The target is the bacterial large ribosomal subunit protein bL21.

Target sequence: MYAVIRSGGKQYRVSEGDVLRVEKLPAEVGETVQFDDVLMVGSGSEVKIGTPHVEGGSVKAEVLEQDRHRKVEVTKFKRRQGYRRHHGHRQPYTQVKITGISAG

Starting nanobody (VHH), numbered sequentially: EVQLVESGGGLVQAGGSLRLFCAASGFISNLIGEAWLRQAPGKRREWVALIFSDGETFYADSVKDRFTISRDNAKNTVSLQMNSLKPEDTAIYFCARISKTEGMLWGQGTQVTVSS

Backbone model:
């Protein structure tokens, strides 16, 4: 089973057992989360493609890691004496393991 | 804003072949995959073929071994080669693209008519 989900404004291709980072979710490590915004679900020659969503489609995942919000450093006063590019704005993430995919 | 445009449709006799093309009006980054769907008169839109950006392909049972989806990365097009066409293949054919950042995009469709 594979799917394409939308979470945090982005789309991800997932298969059962995959580990991936998504935009941060409000969940605790060890919690099961469910993604209901499913654009596509497939199994071999059986594929459902949403227009725009697959009705009843869902993906379950276990939260493995939560990224904490990092303090954003403002370096404006240091730009003239060894200008560095703006610190890479690290997007908050949640690492999940895909535990189930349902076509509905 | 990127738009998808299908072409290559038309009228063909049963047993014949057609090749459909889907072109994008602009660049689509972070492509996940592309698909062909079809809608026969009075029926719901149904999936026909899928190609992921890594080249893996999938087909509906009704078209397996007759249709081939392929992607030309240089031309930024996806095509559907349709062989051994049957009257049951008569439909409007739509292409779709899924990207990580833009979601799912649809074309307007191209008519395929297979006469007996």
């Amino acid at each position: 089973m594979y799917a394409v989900i939308r979470s945090g404004g982005k789309q991800y291709r997932v298969s059962e057992g995959d580990v991936l980072r998504v935009e941060k979710l409000p969940a605790e490590v060890g919690e099961t989360v469910q993604f209901d915004d499913v654009l596509m679900v497939g199994s071999g020659s059986e594929v459902k493609i949403g227009t725009p969503h697959v009705e009843g489609g869902s993906v379950k995942a276990e939260v493995l890691e939560q990224d904490r919000h990092r303090k954003v450093e403002v370096t404006k006063f240091k730009r003239r004496q060894g200008y560095r590019r703006h610190h890479g704005h690290r997007q908050p993430y949640t690492q999940v393991k895909i535990t189930g995919i349902s076509a509905g | 804003e990127v738009q998808l445009v299908e072409s290559g449709g038309g009228l063909v006799q049963a047993g014949g072949s057609l090749r459909l093309f889907c072109a994008a009006s602009g660049f689509i980054s972070n492509l996940i995959g592309e698909a062909w769907l079809r809608q026969a008169p009075g029926k719901r839109r149904e999936w026909v073929a899928l190609i992921f950006s890594d080249g893996e392909t999938f087909y509906a049972d009704s078209v397996k071994d007759r249709f081939t989806i392929s992607r030309d990365n240089a031309k930024n097009t996806v095509s559907l080669q349709m062989n051994s066409l049957k009257p049951e293949d008569t439909a409007i054919y739509f292409c779709a693209r899924i990207s990580k950042t833009e979601g799912m995009l649809w074309g307007q469709g191209t008519q395929v008519t297979v006469s007996s």

All structures and outcomes here come from computation, and none is measured by experiment.

The first round swaps the binder's isoleucine 32 to leucine, phenylalanine 52 to tyrosine, phenylalanine 58 to isoleucine and threonine 101 to serine. On the target, Ile32 contacts Val4 and Gln11, Phe52 covers Tyr2, Arg13 and Met40, Phe58 meets Tyr2 and Gly44, and Thr101 grazes Gly9 and Gln11. The variant scores far below the starting design, which remains the reference, the best design so far. No reliable binding position emerges, and no single swap can be blamed.

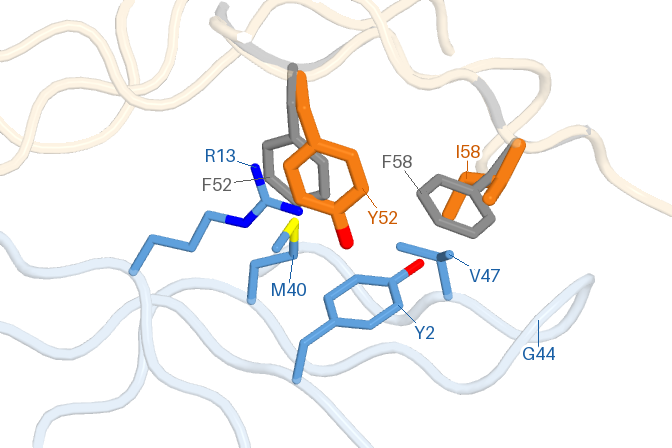
Phenylalanine 52 to tyrosine and phenylalanine 58 to isoleucine (old side chains gray, new orange), with target Tyr2, Arg13, Met40 and Gly44 (blue). Dashes in these pictures mark polar contacts in a single prediction; the text follows the consensus of the predictions, so the two can differ.

Round 2 swaps tyrosine 59 to methionine and lysine 100 to tyrosine. Tyr59 brushes target Ser45, while Lys100 in CDR3 lies against target Lys10 and Tyr12 and pairs backbones with Gln11. Predicted binding is improved, and both swaps enter the reference. Met59 stays peripheral, while Tyr100 keeps the lysine's contacts and adds a backbone hydrogen bond to Gln11. A neutral ring may suit the neighborhood of Lys10 better than another positive charge.

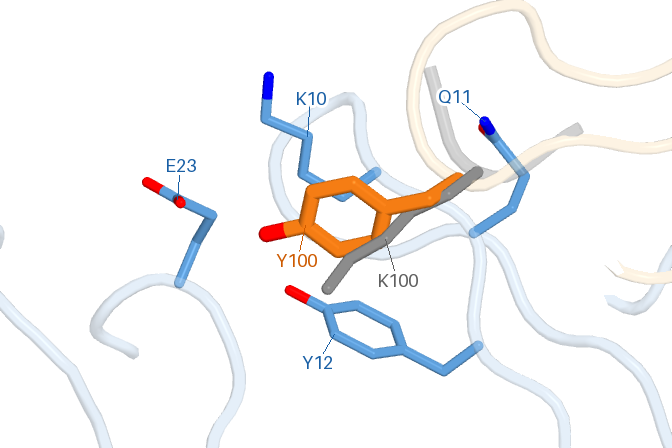
Lysine 100 to tyrosine, beside target Lys10, Gln11 and Tyr12.

Round 3 swaps phenylalanine 58 to alanine and serine 99 to histidine. Phe58 rests on target Tyr2 and Gly44, and Ser99 makes a backbone hydrogen bond to target Gln11. This design scores below the reference. Ala58 hardly reaches its partners and His99 loses the bond, so either loss could be responsible.

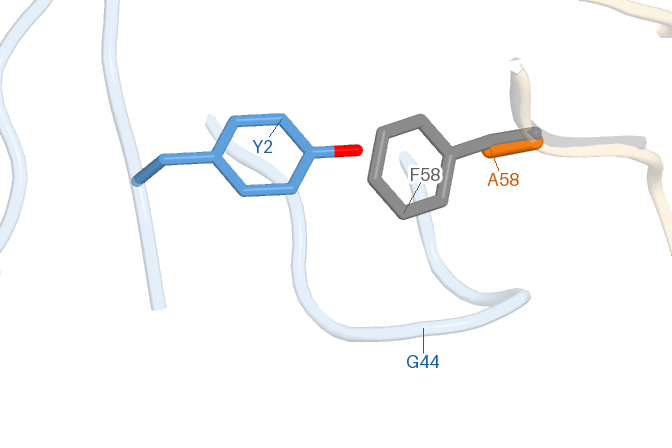
Phenylalanine 58 to alanine, near target Tyr2 and Gly44.

Round 4 combines glycine 33 to leucine, phenylalanine 52 to tryptophan, methionine 59 back to tyrosine and threonine 101 to serine. Of the old residues, only Phe52 in CDR2 makes substantial contact, with target Tyr2, Arg13 and Met40. The variant is predicted to bind more tightly and becomes the reference. Trp52 extends to target Val4 and Leu33 reaches Met40, although binder Leu50 leaves Tyr2 and Met40. The larger side chains plausibly cover this hydrophobic patch better.

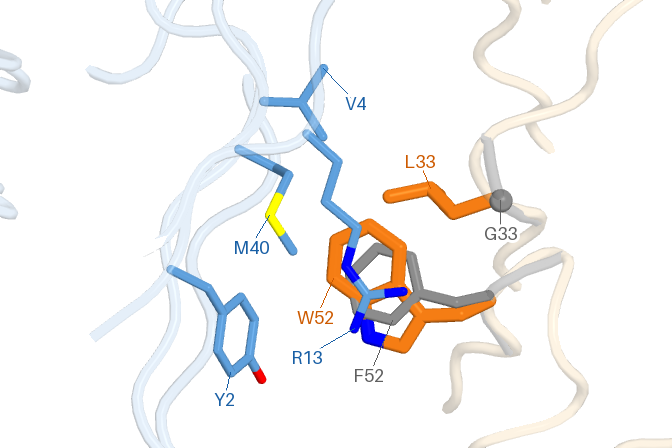
Phenylalanine 52 to tryptophan and glycine 33 to leucine, with target Tyr2, Val4, Arg13 and Met40.

Round 5 swaps leucine 50 to valine, tryptophan 52 to tyrosine, phenylalanine 58 to isoleucine and glutamate 102 to serine. On the target, Leu50 contacts Val47, Trp52 spans the patch around Tyr2, Phe58 meets Gly44 and Glu102 skims Gln11. Predicted binding is greatly reduced. Tyr52 hydrogen-bonds to Tyr2 but gives up the packing, Val50 makes only faint contact, and Ile58 moves to target Ser45 and Val47. Binder Asp54 also loses its salt bridge to target Arg13. Poorer coverage by CDR2 is a likely cause.

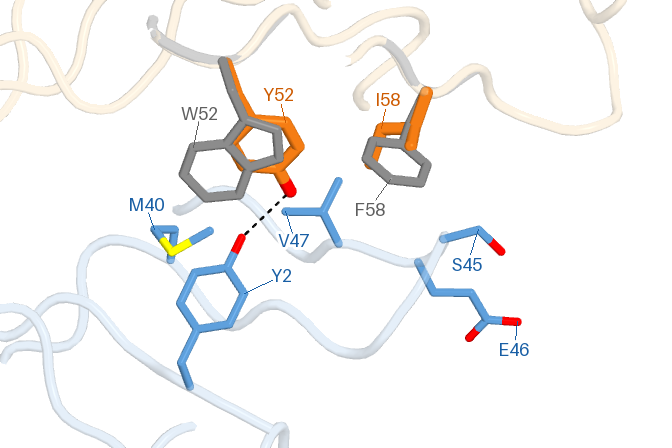
Tryptophan 52 to tyrosine and phenylalanine 58 to isoleucine, with target Tyr2, Met40, Ser45 and Val47.

Round 6 takes tyrosine 100 to arginine and glutamate 102 to leucine. Tyr100 lies along target Lys10 and Tyr12, while Glu102 only skims Gln11. The pair is computed to be unfavorable. Leu102 remains marginal, and Arg100 keeps the backbone pairing but loses the packing, perhaps because Lys10 repels it.

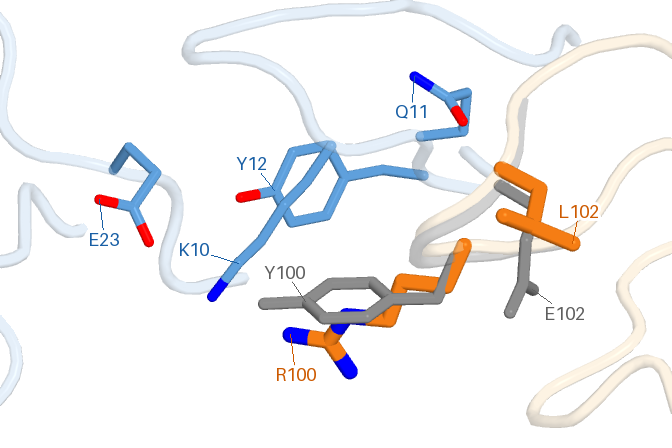
Tyrosine 100 to arginine and glutamate 102 to leucine, near target Lys10, Gln11 and Tyr12.

Round 7 swaps only phenylalanine 58 to tryptophan, where the old ring sits on target Gly44. The design scores above the reference and replaces it. Trp58 spreads across target Tyr2, Met40, Gly42, Ser43, Gly44 and Val47. Glycines leave room for a broad ring to approach the backbone, and this packing apparently outweighs the hydrogen bonds lost by binder Trp47 and Asp61.

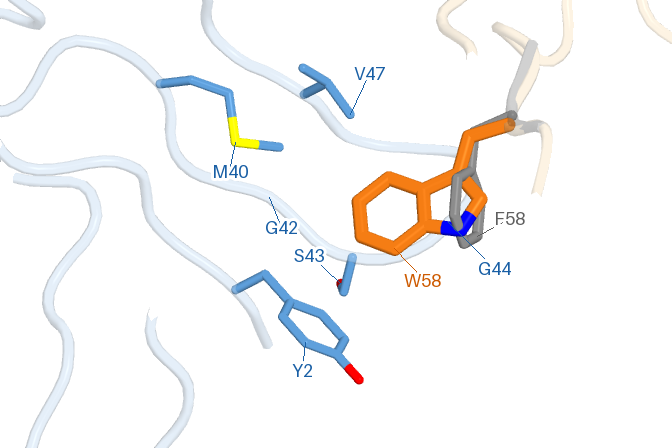
Phenylalanine 58 to tryptophan, with target Tyr2, Met40, Gly42, Ser43, Gly44 and Val47.

Round 8 swaps tyrosine 100 to phenylalanine, against target Lys10 and Tyr12. Predicted binding is essentially unchanged, so the reference keeps tyrosine. Phe100 retains the packing and backbone pairing, suggesting that the hydroxyl contributes little.

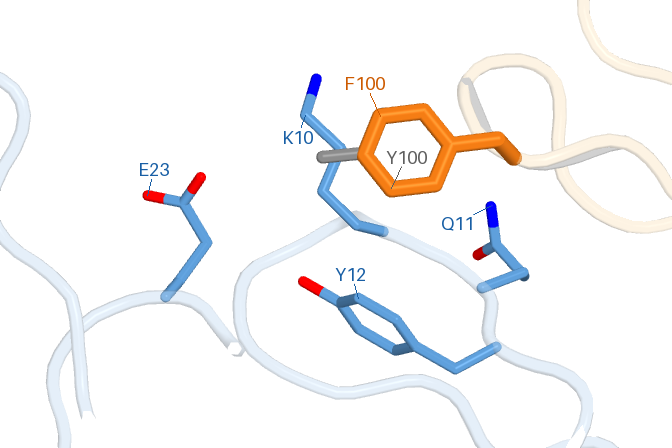
Tyrosine 100 to phenylalanine, beside target Lys10, Gln11 and Tyr12.

Round 9 brings leucine 33 to lysine, tryptophan 52 to threonine, isoleucine 98 to tyrosine and tyrosine 100 to arginine. Leu33 and Trp52 share target Met40, Ile98 contacts target Val4, Gln11 and Leu39, and Tyr100 flanks target Lys10. The result scores far below the reference, with no dependable model of the complex. Lost hydrophobic surface, crowding and added positive charge could all contribute.

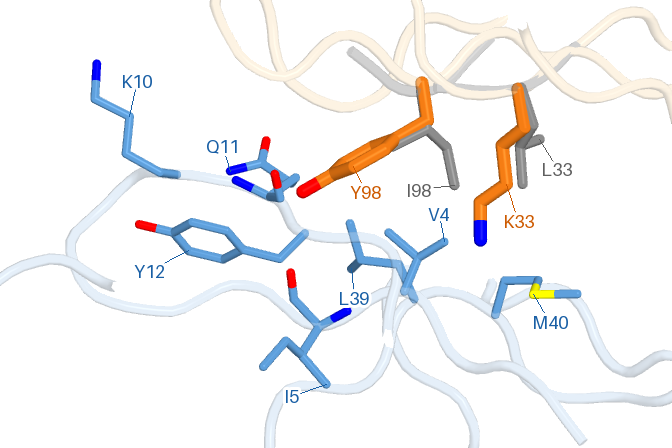
Isoleucine 98 to tyrosine and leucine 33 to lysine, near target Val4, Gln11, Leu39 and Met40.

Round 10 swaps leucine 50 to isoleucine and tryptophan 52 to tyrosine. Leu50 touches target Val47, and Trp52 covers target Tyr2, Val4, Arg13 and Met40. The combination is computed to be strongly unfavorable, and the binder cannot be placed with confidence. The smaller ring is a suspect, though it is not tested alone.

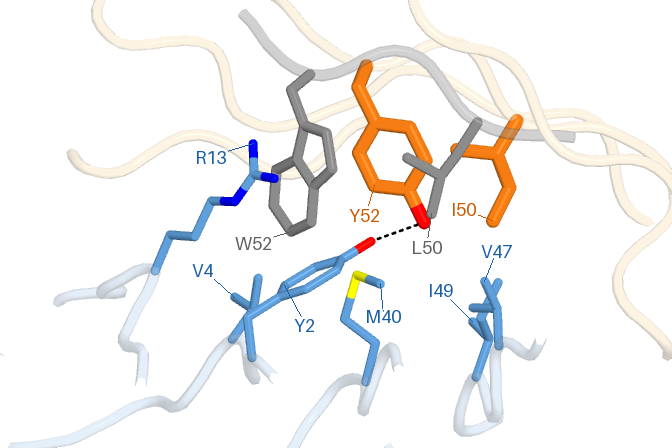
Tryptophan 52 to tyrosine and leucine 50 to isoleucine, with target Tyr2, Arg13, Met40 and Val47.

Round 11 swaps isoleucine 98 to tryptophan, where CDR3 meets target Val4, Gln11 and Leu39. Predicted binding is sharply reduced. No trustworthy arrangement is found, possibly because the space that fits isoleucine cannot hold so large a ring.

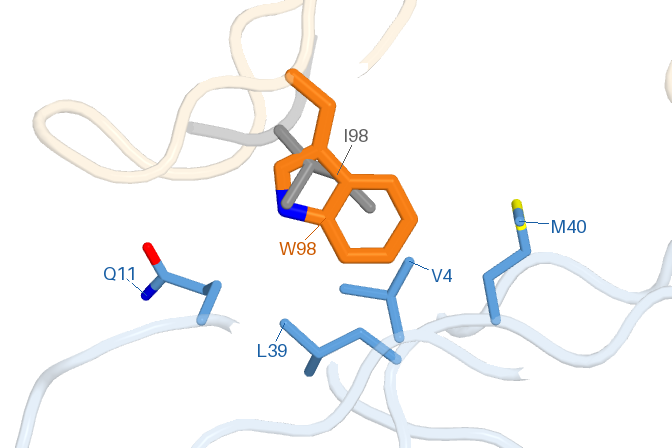
Isoleucine 98 to tryptophan, near target Val4, Gln11 and Leu39.

Round 12 swaps isoleucine 98 to aspartate and methionine 104 to asparagine. Both old residues contact target Leu39, and Met104 also reaches target Ile49. The variant scores far below the reference, and its placement is uncertain. Burying polar groups against these nonpolar residues probably costs them their bonds to water without compensation.

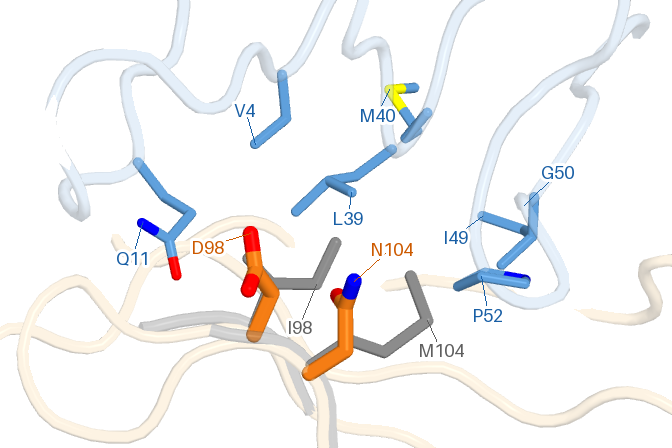
Isoleucine 98 to aspartate and methionine 104 to asparagine, with target Val4, Leu39 and Ile49.

Round 13 returns tryptophan 52 to phenylalanine and tryptophan 58 to phenylalanine. Both tryptophans lie against target Tyr2 and Met40. The design is predicted to bind much more weakly. Phe52 keeps only target Tyr2 and Arg13, and Phe58 only Tyr2 and Gly44. Binder Trp47 and Asp61 regain their hydrogen bonds, which seems too little to offset the lost packing.

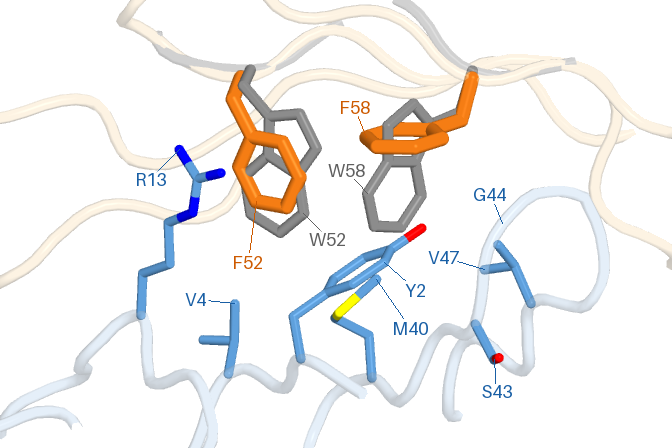
Tryptophans 52 and 58 to phenylalanine, with target Tyr2, Arg13, Met40 and Gly44.

Round 14 swaps tryptophan 52 to leucine, aspartate 54 to glutamate, isoleucine 98 to leucine and tyrosine 100 to leucine. On the target, Trp52 and Ile98 share Val4, Asp54 pairs with Arg13, and Tyr100 lies along Lys10 to Tyr12. Predicted binding is greatly reduced, and the binder shifts. Glu54 keeps the salt bridge and Leu98 still packs, but Leu52 scarcely reaches target Tyr2 and Leu100 loses the backbone pairing. The two aromatic residues may help hold the binder in register.

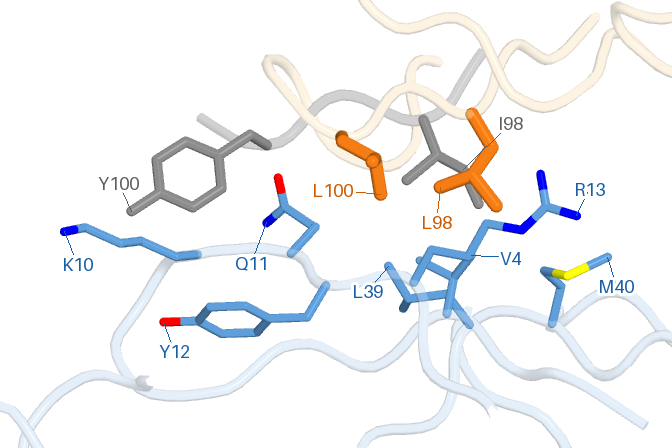
Tyrosine 100 to leucine and isoleucine 98 to leucine, near target Val4, Gln11, Tyr12 and Leu39.

Round 15 swaps tryptophan 52 to phenylalanine alone, over target Tyr2, Val4, Arg13 and Met40. It scores far below the reference. Phe52 holds only Tyr2, and binder Asp54 and Glu56 both lose their salt bridges to Arg13. Since phenylalanine coexists with those bridges in the starting design, tryptophan's apparent role in supporting them probably depends on the surrounding swaps.

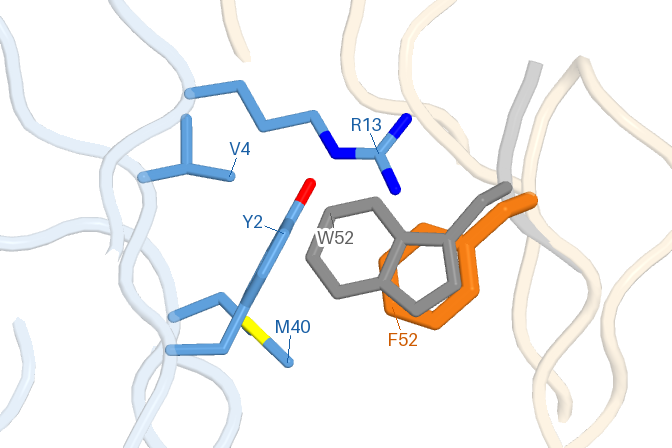
Tryptophan 52 to phenylalanine, with target Tyr2, Val4, Arg13 and Met40.

Round 16 swaps tryptophan 52 to glutamine on the same target patch. This is computed to be highly unfavorable and yields no convincing complex. Glutamine can donate a hydrogen bond as tryptophan can, but presumably cannot replace its broad nonpolar face.

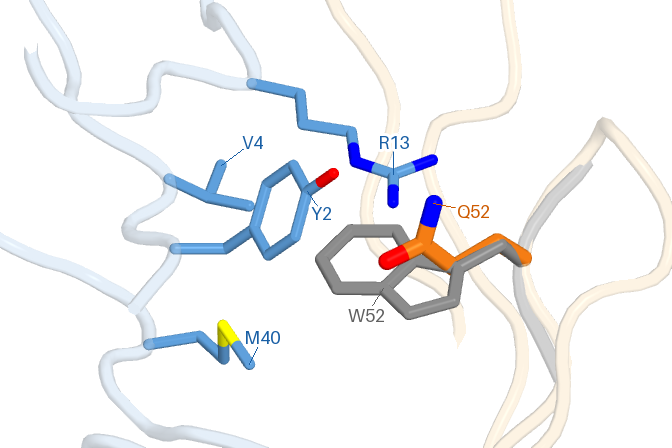
Tryptophan 52 to glutamine, near target Tyr2, Val4, Arg13 and Met40.

Round 17 swaps serine 101 to histidine, where the serine lightly brushes target Gly9 and Lys10. The variant scores about level with the reference, which keeps serine. His101 adds only a glancing contact with target Gln11, consistent with a tolerant position at the rim.

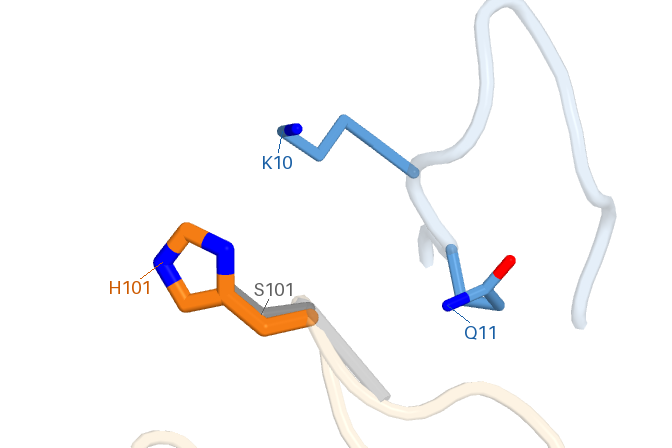
Serine 101 to histidine, beside target Lys10 and Gln11.

The best design comes from round 7 and scores far above the start, differing from it by Leu33, Trp52, Trp58, Tyr100 and Ser101.

Final sequence: EVQLVESGGGLVQAGGSLRLFCAASGFISNLILEAWLRQAPGKRREWVALIWSDGETWYADSVKDRFTISRDNAKNTVSLQMNSLKPEDTAIYFCARISYSEGMLWGQGTQVTVSS

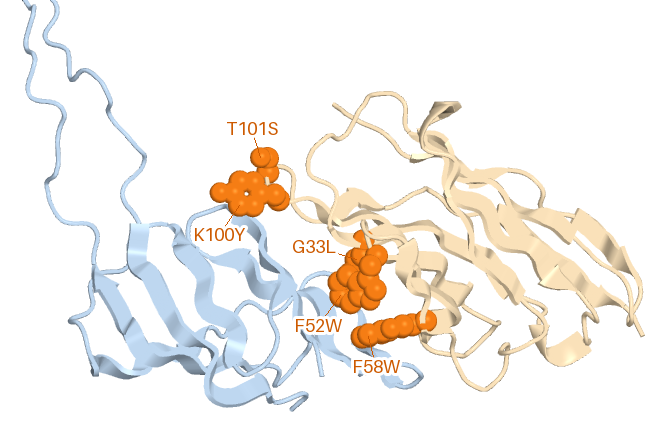
The final complex, with the target pale blue, the binder pale orange and side chains that differ from the start as orange spheres.

The predictions favor a binder that covers the target surface around Tyr2, Val4 and Met40 with tryptophans at 52 and 58, each supported by a single swap. Leu33 adjoins them, though its own contribution is not isolated. Position 100 favors a neutral aromatic ring, tyrosine or phenylalanine, against target Lys10 and Tyr12, with its backbone paired to Gln11. Moderately sized hydrophobic residues, Ile98 and Met104, appear to suit the surface around target Leu39. The best model also keeps acidic residues at 54 and 56 facing target Arg13, and the binder's framework residues Leu37, Trp47 and Trp106 around target Ile49. Position 101 accepts serine or histidine.

The predictions argue against smaller side chains at 52 or 58 and a bulky ring at 98. On the less direct evidence of combined swaps, they also disfavor positive charge at 100 and polar residues at 98 and 104.